# Minibinder design against a Boletus SnoaL-like protein

The target is a SnoaL-like domain-containing protein from Boletus, or possibly one domain of it.

Target sequence: MQDPKKDITNIIHTLCTTRDAKELETTVEKYFVADAKFSHPMCKANSRNEILGLFQWYRLASPETQINIRSVMYDNDLNVLVVEVEEKLNVWFNPLPSKAGRMVVRLQLRKMHGAFYIVAEEDLAHPMDQIGFLASPLVPLTALCLRLGCLLSNLGACVFRNVGLNSGLRGGTVNYAGLVEAAGLGRVIGDKGNGSALKE

Starting binder sequence: MSRDTKEVILDLLEYMAGGDEEALKIAREIIERLDDDPELFFFGLFLFLFRMSKSGKGNPAYASFAPPALAAFLFKRARRRRRR

A model of the two together, with the target as the first chain:
Amino acid sequence: MQDPKKDITNIIHTLCTTRDAKELETTVEKYFVADAKFSHPMCKANSRNEILGLFQWYRLASPETQINIRSVMYDNDLNVLVVEVEEKLNVWFNPLPSKAGRMVVRLQLRKMHGAFYIVAEEDLAHPMDQIGFLASPLVPLTALCLRLGCLLSNLGACVFRNVGLNSGLRGGTVNYAGLVEAAGLGRVIGDKGNGSALKE
Amino acid sequence: MSRDTKEVILDLLEYMAGGDEEALKIAREIIERLDDDPELFFFGLFLFLFRMSKSGKGNPAYASFAPPALAAFLFKRARRRRRR
Repeated sequence: MQDPKKDITNIIHTLCTTRDAKELETTVEKYFVADAKFSHPMCKANSRNEILGLFQWYRLASPETQINIRSVMYDNDLNVLVVEVEEKLNVWFNPLPSKAGRMVVRLQLRKMHGAFYIVAEEDLAHPMDQIGFLASPLVPLTALCLRLGCLLSNLGACVFRNVGLNSGLRGGTVNYAGLVEAAGLGRVIGDKGNGSALKE
Repeated sequence: MSRDTKEVILDLLEYMAGGDEEALKIAREIIERLDDDPELFFFGLFLFLFRMSKSGKGNPAYASFAPPALAAFLFKRARRRRRR
């Protein structure tokens, strides 16, 4: 890979959409180092051979995948490519409808012998996009779960502040951390575990 | 499934099989069964992936895909029985 920012678009497009089994293997062999790492929400690989197997499965499972590369960002100092893609899987044996989703592909490069090679790939996707790739009717449920996560986190923070406030407002000003520390100190635990931060 | 898509799948399976004649036989059976009997297709895919994971030129990643293929086979078989 001579110019990572210019060349990566064709490499990713080939890996995701090629209809030629030899071209797939040739592309993986040409651009990945032998001990390249691969990390995806669904799988991991620890060598170029395993990476080839994952792409072979991907091409086998979804031969009519549509991909659109939305942006390419290259950091010369770190030798990192960050590629935003939009992908629609068409897994032929999946009865559930799918929709196009976003994926961020992070590629760590290494320059060797005047060319750049991929030493690590990390694919990142939001849970809503991950579900949408395979089972789009479940996306609203996923969104609900994420919304509930926010509400539970806010409730937890509220409970934590109220516990701290109650410990500071109780007449004995008892807090369990202070009580444990003062197992030999008695009423010294009466110091306030409160603070102005306990309110809101 | 389109005929062009079937040709892509067959080409890839045959390429993955390399010189393994039993794997090639399974790959050709898979394609023949694709439109006629999806249940047997998934079982064939399971057998192909399992064989290729055990072959001397096997890719360990193939073993990770055999359980999903077997699950798809069992699911299709269960649905066929319910429809009967």

Every structure here was computed, and every gain, loss or tie is an estimate, not a measurement.

## Round 1: L34Q

L34Q replaced a leucine in the binder's second helix with polar glutamine. The starting design could not be placed reliably on the target, so the leucine had no known partners.

With this edit, predicted binding came out about equal to that of the starting design, which remained the parent sequence. The placement stayed uncertain, leaving no contacts to interpret.

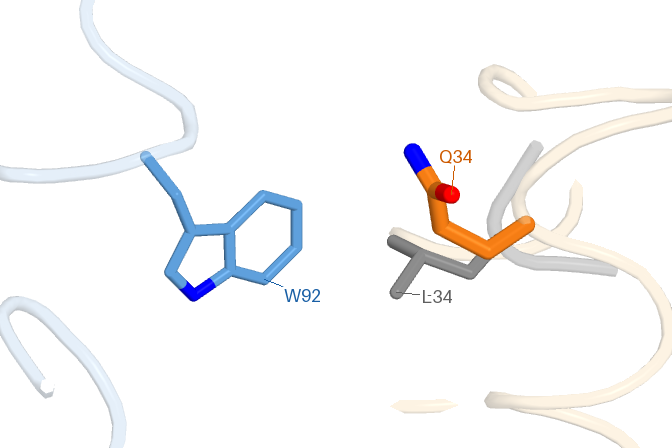
L34Q near target W92, with the old side chain in gray, the new one in orange and target residues in blue. The close-ups each come from a single predicted structure, whose polar contacts are dashed; only those that persist from model to model count as bonds in the text.

## Round 2: Y62F

Y62F removed the hydroxyl from a tyrosine in binder helix 4, whose contacts were also unknown.

With the parent sequence as the baseline, the edit lowered predicted affinity and was dropped. Phenylalanine keeps the ring but cannot form the hydroxyl's hydrogen bonds. That may have mattered, although no dependable pose emerged to show it.

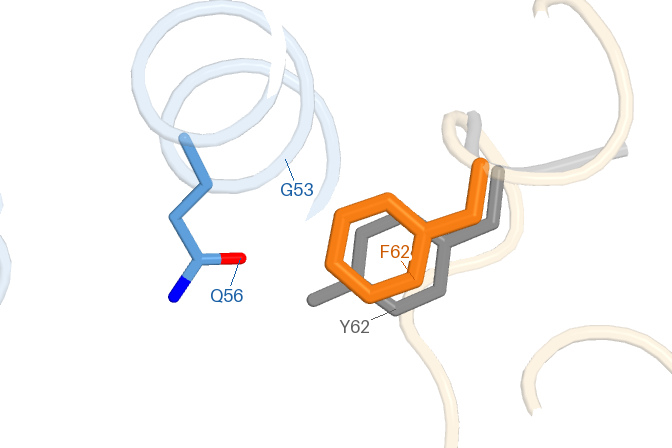
Y62F alongside target G53 and Q56.

## Round 3: D4E and Y15F

In binder helix 1, D4E lengthened an acidic side chain and Y15F removed a hydroxyl. Neither original residue had established target partners.

After these edits, the binder showed a predicted loss in affinity relative to the parent sequence, and both were discarded. The complex remained unresolved, and either edit could have been responsible.

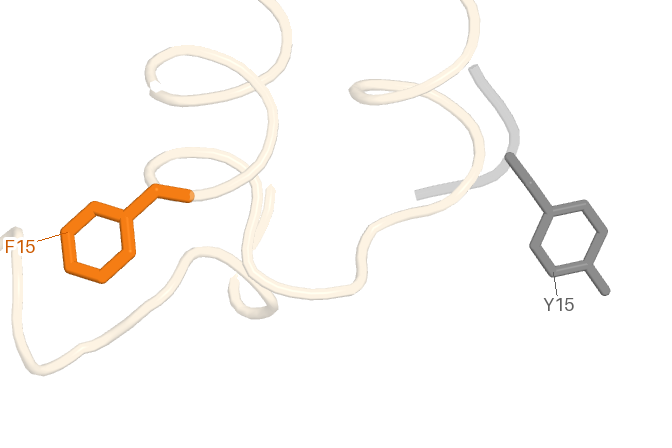
Y15F, with the old binder overlaid on the new pose and no target residue close enough to draw.

## Round 4: D11Q

D11Q exchanged an aspartate in binder helix 1, with no assignable contacts, for neutral glutamine.

With the edit included, the binder was predicted to track the parent sequence closely, so the aspartate stayed. Its charge appeared dispensable at this stage, though the binding geometry was still unclear.

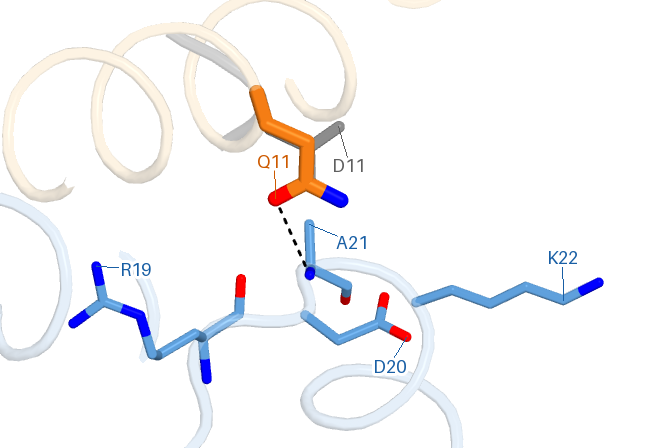
D11Q near target R19, D20, A21 and K22.

## Round 5: M16S

M16S put a small polar serine in place of a methionine in binder helix 1. What the methionine touched was unknown.

With serine there, modelled binding came out weaker than for the parent sequence, and the edit was rejected. No reliable pose accounted for this. Serine offers less nonpolar surface and favors helices less than methionine, and either difference could have contributed.

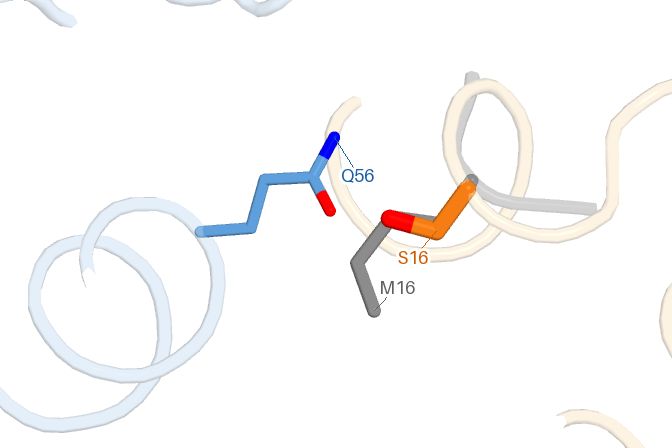
M16S beside target Q56.

## Round 6: L45A

L45A trimmed a leucine in binder helix 3, again without known partners, to a methyl group.

Taking the parent sequence as the baseline, the edit left predicted affinity about level and was not kept. Because neither version docked convincingly, the tie said little about the leucine's role in a settled interface.

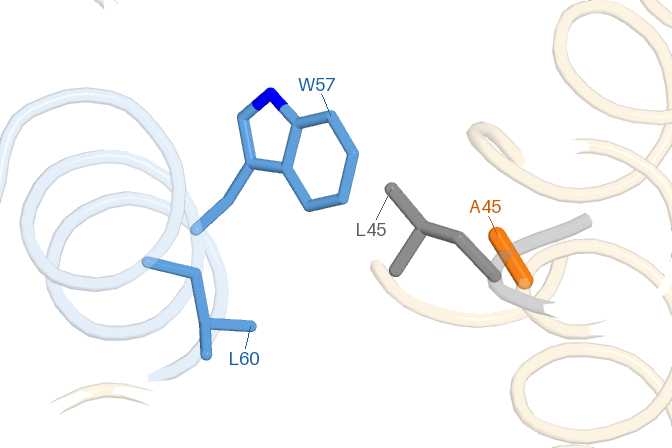
L45A near target W57 and L60.

## Round 7: K76L

K76L swapped a charged lysine in binder helix 4 for hydrophobic leucine. The lysine's position relative to the target was uncertain.

After K76L, the binder showed a predicted gain in affinity, and this variant became the parent sequence. The complex now had an interpretable pose, yet L76 made no consistent contact with the target. The benefit was probably indirect, perhaps from better packing within the binder or less positive charge near its arginine-rich tail.

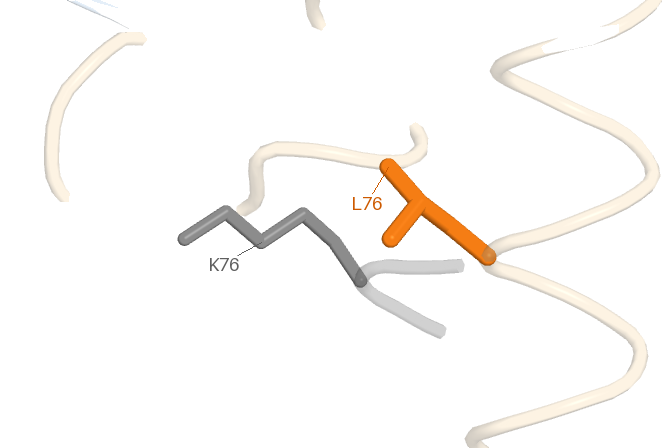
K76L, with no target residue close enough to draw.

## Round 8: Y15W and L49G

Y15W enlarged a ring in binder helix 1, and L49G removed a side chain from helix 3. Y15 had rested against target A21 and K22 and hydrogen-bonded to target E25, while L49 only grazed target W57.

As long as both edits were included, the binder was predicted to underperform the parent sequence by a wide margin, and neither was retained. The pose became unreliable again. Tryptophan lacks the hydroxyl suited to bonding with E25, and glycine tends to destabilize helices, so either could have done the damage.

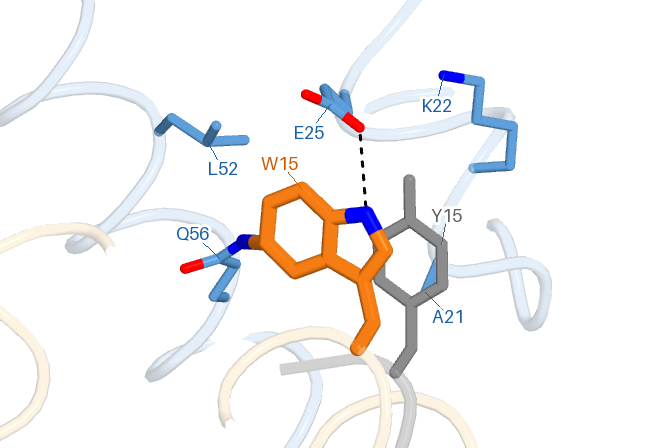
Y15W among target A21, K22, E25, L52 and Q56.

## Round 9: V8M and L12F

V8M and L12F enlarged hydrophobic side chains a turn apart on binder helix 1. V8 had touched target R19, and L12 had lain against target A21, R59 and L60.

With the pair, predicted binding came out stronger than for the parent sequence, and both were carried forward. M8 kept R19 and reached target R59 and P63. F12 kept the leucine's partners and added target R19 and D20. Elsewhere, binder F42 met target W57, and binder F65 replaced Y62 against target G53.

Arginine has a nonpolar stem and a flat head that can pack against methionine or an aromatic ring. The larger residues probably covered this surface more fully, though their separate contributions were not tested.

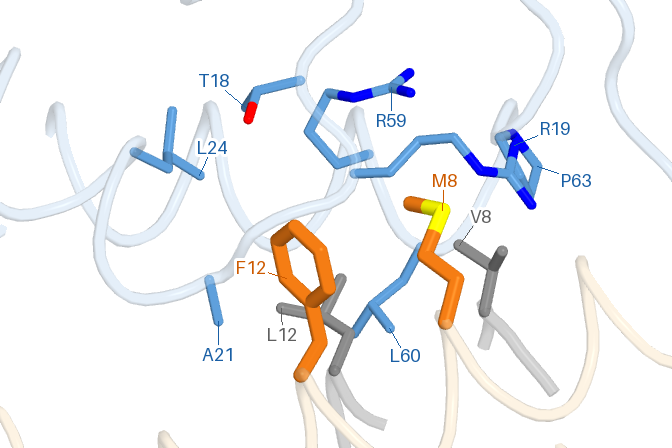
V8M and L12F against target R19, A21, R59, L60 and P63.

## Round 10: F12Y

F12Y added a hydroxyl to the binder ring that sat against target R19, D20, A21, R59 and L60.

Relative to the parent sequence, the edit kept predicted affinity at baseline, and phenylalanine stayed. Y12 preserved those contacts, touched target L24 and hydrogen-bonded to the backbone of target T18. The new bond may only have repaid the cost of taking a hydroxyl out of water.

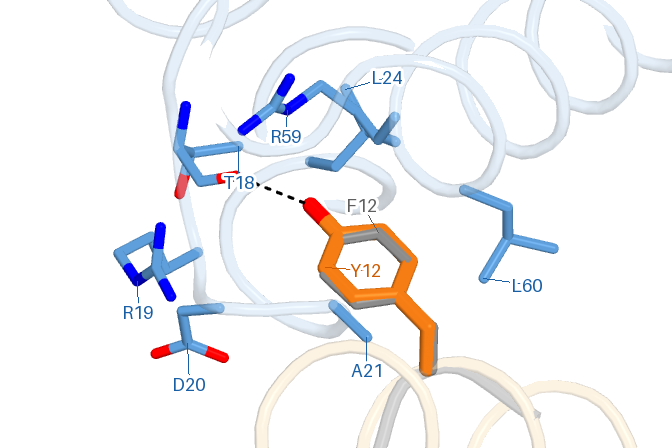
F12Y surrounded by target T18, R19, D20, A21, L24, R59 and L60.

## Round 11: T5N and P68Q

T5N altered binder helix 1, where threonine had packed against target P63 and hydrogen-bonded to target E64. P68Q replaced a helix 4 proline that had no regular target partner.

After these edits, the binder showed a modelled gain in affinity over the parent sequence, and both were adopted. N5 packed against P63 and E64 and hydrogen-bonded to both E64 and target R19. Q68 lay against target W57 and hydrogen-bonded to it, while binder F42 shifted from W57 to target W92.

Asparagine's amide can both donate and accept hydrogen bonds, which suits a site between an acid and a base. Glutamine supplied a polar partner for W57 and may also have relieved proline's constraint on the helix. Either edit could have driven the gain.

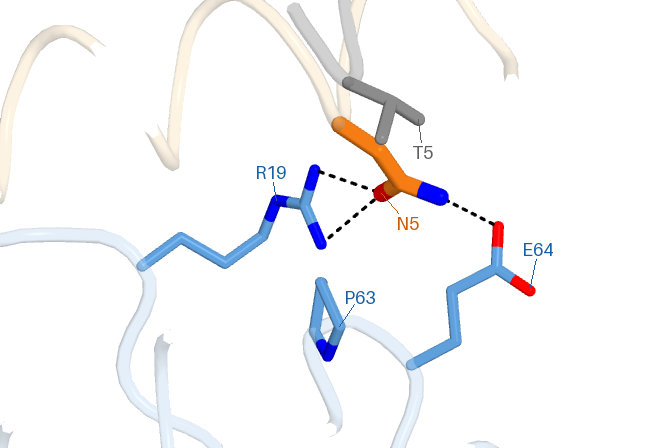
T5N near target R19, P63 and E64, with the old binder overlaid on the new pose.

## Round 12: F73H

F73H introduced a smaller, more polar ring into binder helix 4, where phenylalanine had made no sustained target contact.

With histidine included, the binder was predicted to outbind the parent sequence, and the variant took its place. H73 had no lasting target partner either, so the contacts did not explain the gain. An effect on the binder's own conformation was possible.

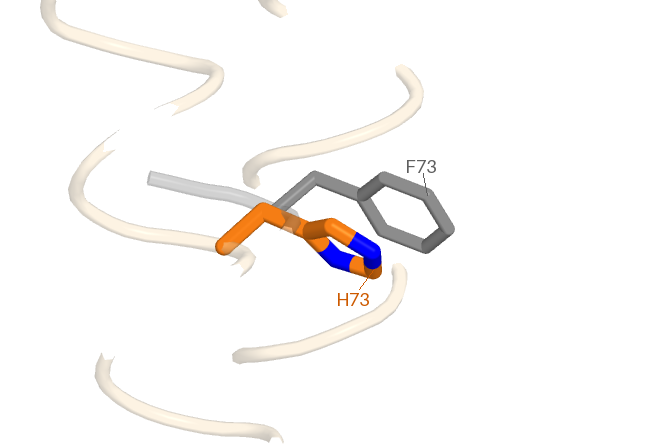
F73H, with no target residue within drawing distance.

## Round 13: R3K and R77K

R3K in binder helix 1 and R77K in helix 4 exchanged arginines for lysines. Neither arginine had consistently touched the target.

With both edits, computed binding came out about equal to that of the parent sequence, which was left unchanged. The lysines also stayed clear of the target. Preserving charge away from the interface presumably changed little.

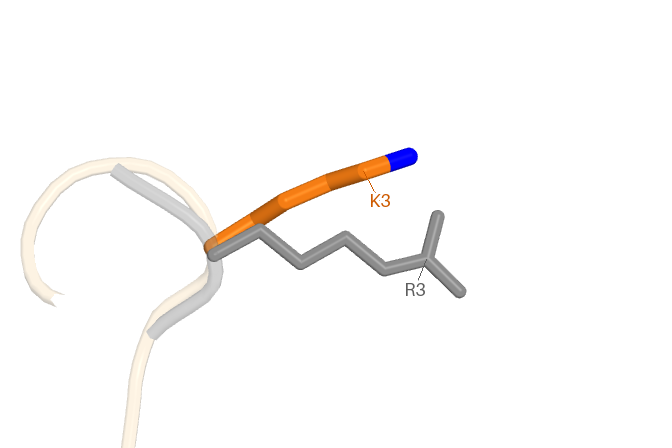
R3K, with no target residue near enough to show.

## Round 14: L34I

L34I moved the branch point of a side chain in binder helix 2 that packed against target W92.

Against the parent sequence as baseline, the edit held predicted affinity steady and was not adopted. I34 still touched W92, suggesting that the broad indole ring accommodated either hydrophobic shape.

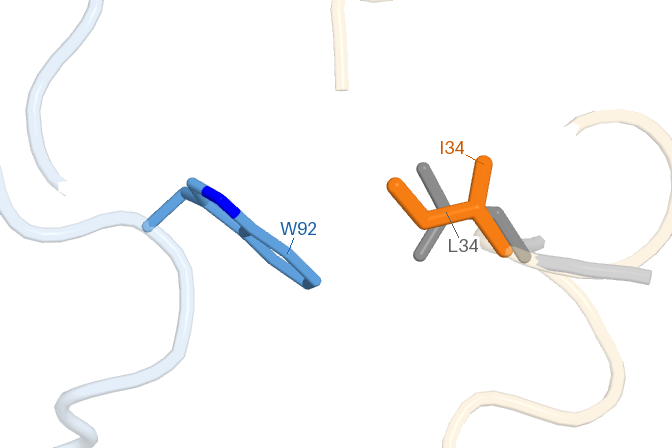
L34I next to target W92.

## Round 15: M8K

M8K placed a positive charge in binder helix 1, where methionine had contacted target R19, R59 and P63.

After M8K, the binder showed a large predicted loss in affinity relative to the parent sequence, so methionine stayed. K8 packed only against R19, bringing like charges close together. Binder D4 lost its backbone hydrogen bond to R19, binder N5 left P63, and binder F12 traded target D20 for Q56. Since lysine and methionine are similar in length, repulsion was the likely cause, apparently unsettling the neighboring contacts too.

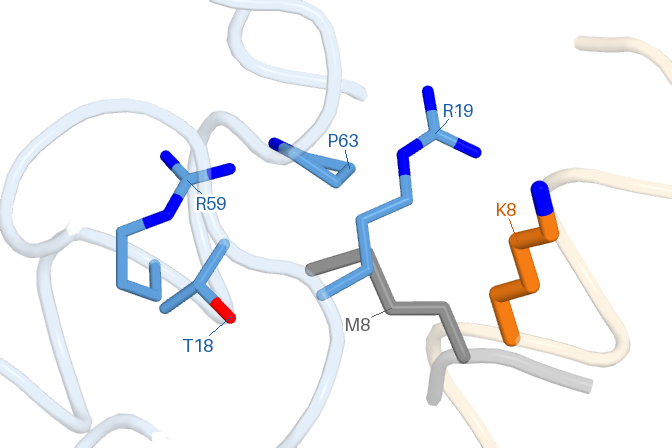
M8K among target T18, R19, R59 and P63.

## Round 16: F43E

F43E replaced an aromatic residue in binder helix 3 with an acid. The phenylalanine had no persistent contact with the target.

As long as the edit was present, the binder was expected to underperform the parent sequence, and it was set aside. E43 did not engage the target either. However, binder I9 and F42 lost target W92, and binder M16 lost target L60, while binder P38 picked up target F93. These scattered changes suggested that F43 helped hold the binder's helices in position.

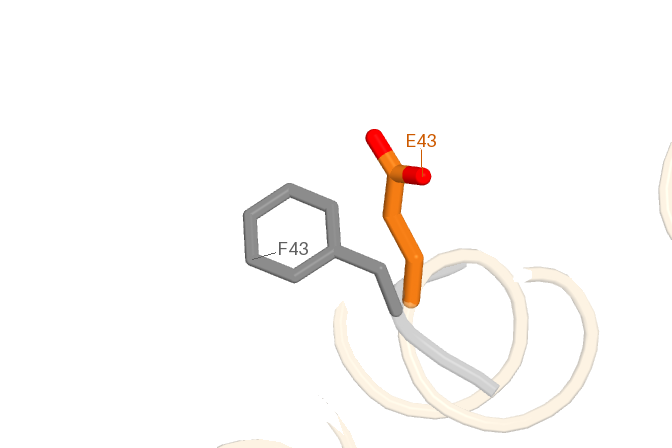
F43E, with no target residue close enough to draw.

## Round 17: F12K and L49F

F12K put a lysine in binder helix 1, and L49F put an aromatic ring in helix 3. F12 had packed against target R19, D20, A21, R59 and L60, and L49 against target W57.

With these edits, predicted binding came out far weaker than for the parent sequence, and both were rejected. No trustworthy pose remained. Lysine near R19 and R59 may have been repelled, as at binder position 8, but crowding by F49 could not be excluded.

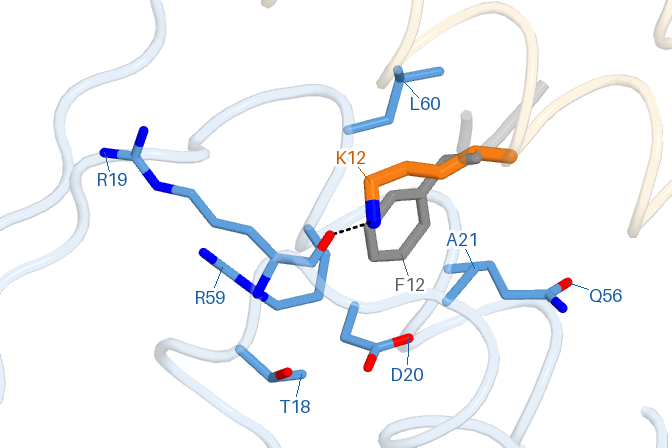
F12K near target R19, D20, A21, R59 and L60.

## The resulting design

The best design came from round 12 and carried T5N, V8M, L12F, P68Q, F73H and K76L. It was predicted to bind far better than the starting design, with a confidently modelled interface.

Final binder sequence: MSRDNKEMILDFLEYMAGGDEEALKIAREIIERLDDDPELFFFGLFLFLFRMSKSGKGNPAYASFAPQALAAHLFLRARRRRRR

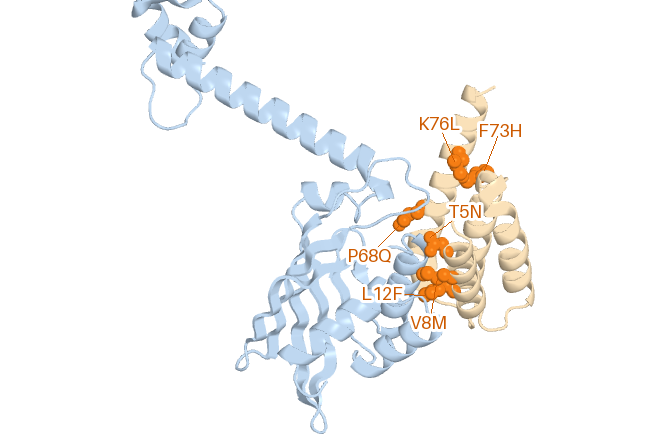
The whole final complex, with the target in pale blue, the binder in pale orange and side chains that differ from the start as orange spheres.

## What the predictions favored

Binder helix 1 carried much of the interface. Around target R19, R59, L60 and P63, the predictions favored large uncharged side chains: methionine at binder position 8 and phenylalanine or tyrosine at 12. Binder I9, L13 and M16 added hydrophobic cover over target L60, and shrinking M16 to serine was unfavorable even before a pose emerged.

Target W57, W92 and F93 formed another largely nonpolar surface. Binder L45, L49 and F65 lay against W57, while M1, I9, L34, F41 and F42 gathered around W92, with F42 also reaching F93. Leucine and isoleucine served about equally at binder position 34.

The polar contacts came from amides and hydroxyls: binder N5 with target R19 and E64, Y15 with target E25, Y62 with target Q56, and Q68 with target W57. Removing the Y62 hydroxyl weakened predicted binding in the starting design. Replacements of Y15 also fared worse, though always alongside another edit.

Away from the interface, the predictions favored binder L76 and H73, for reasons the contacts did not reveal. They argued against positive charge at binder position 8 and probably 12, and against an acid in place of F43, which seemed to support the interface without touching the target.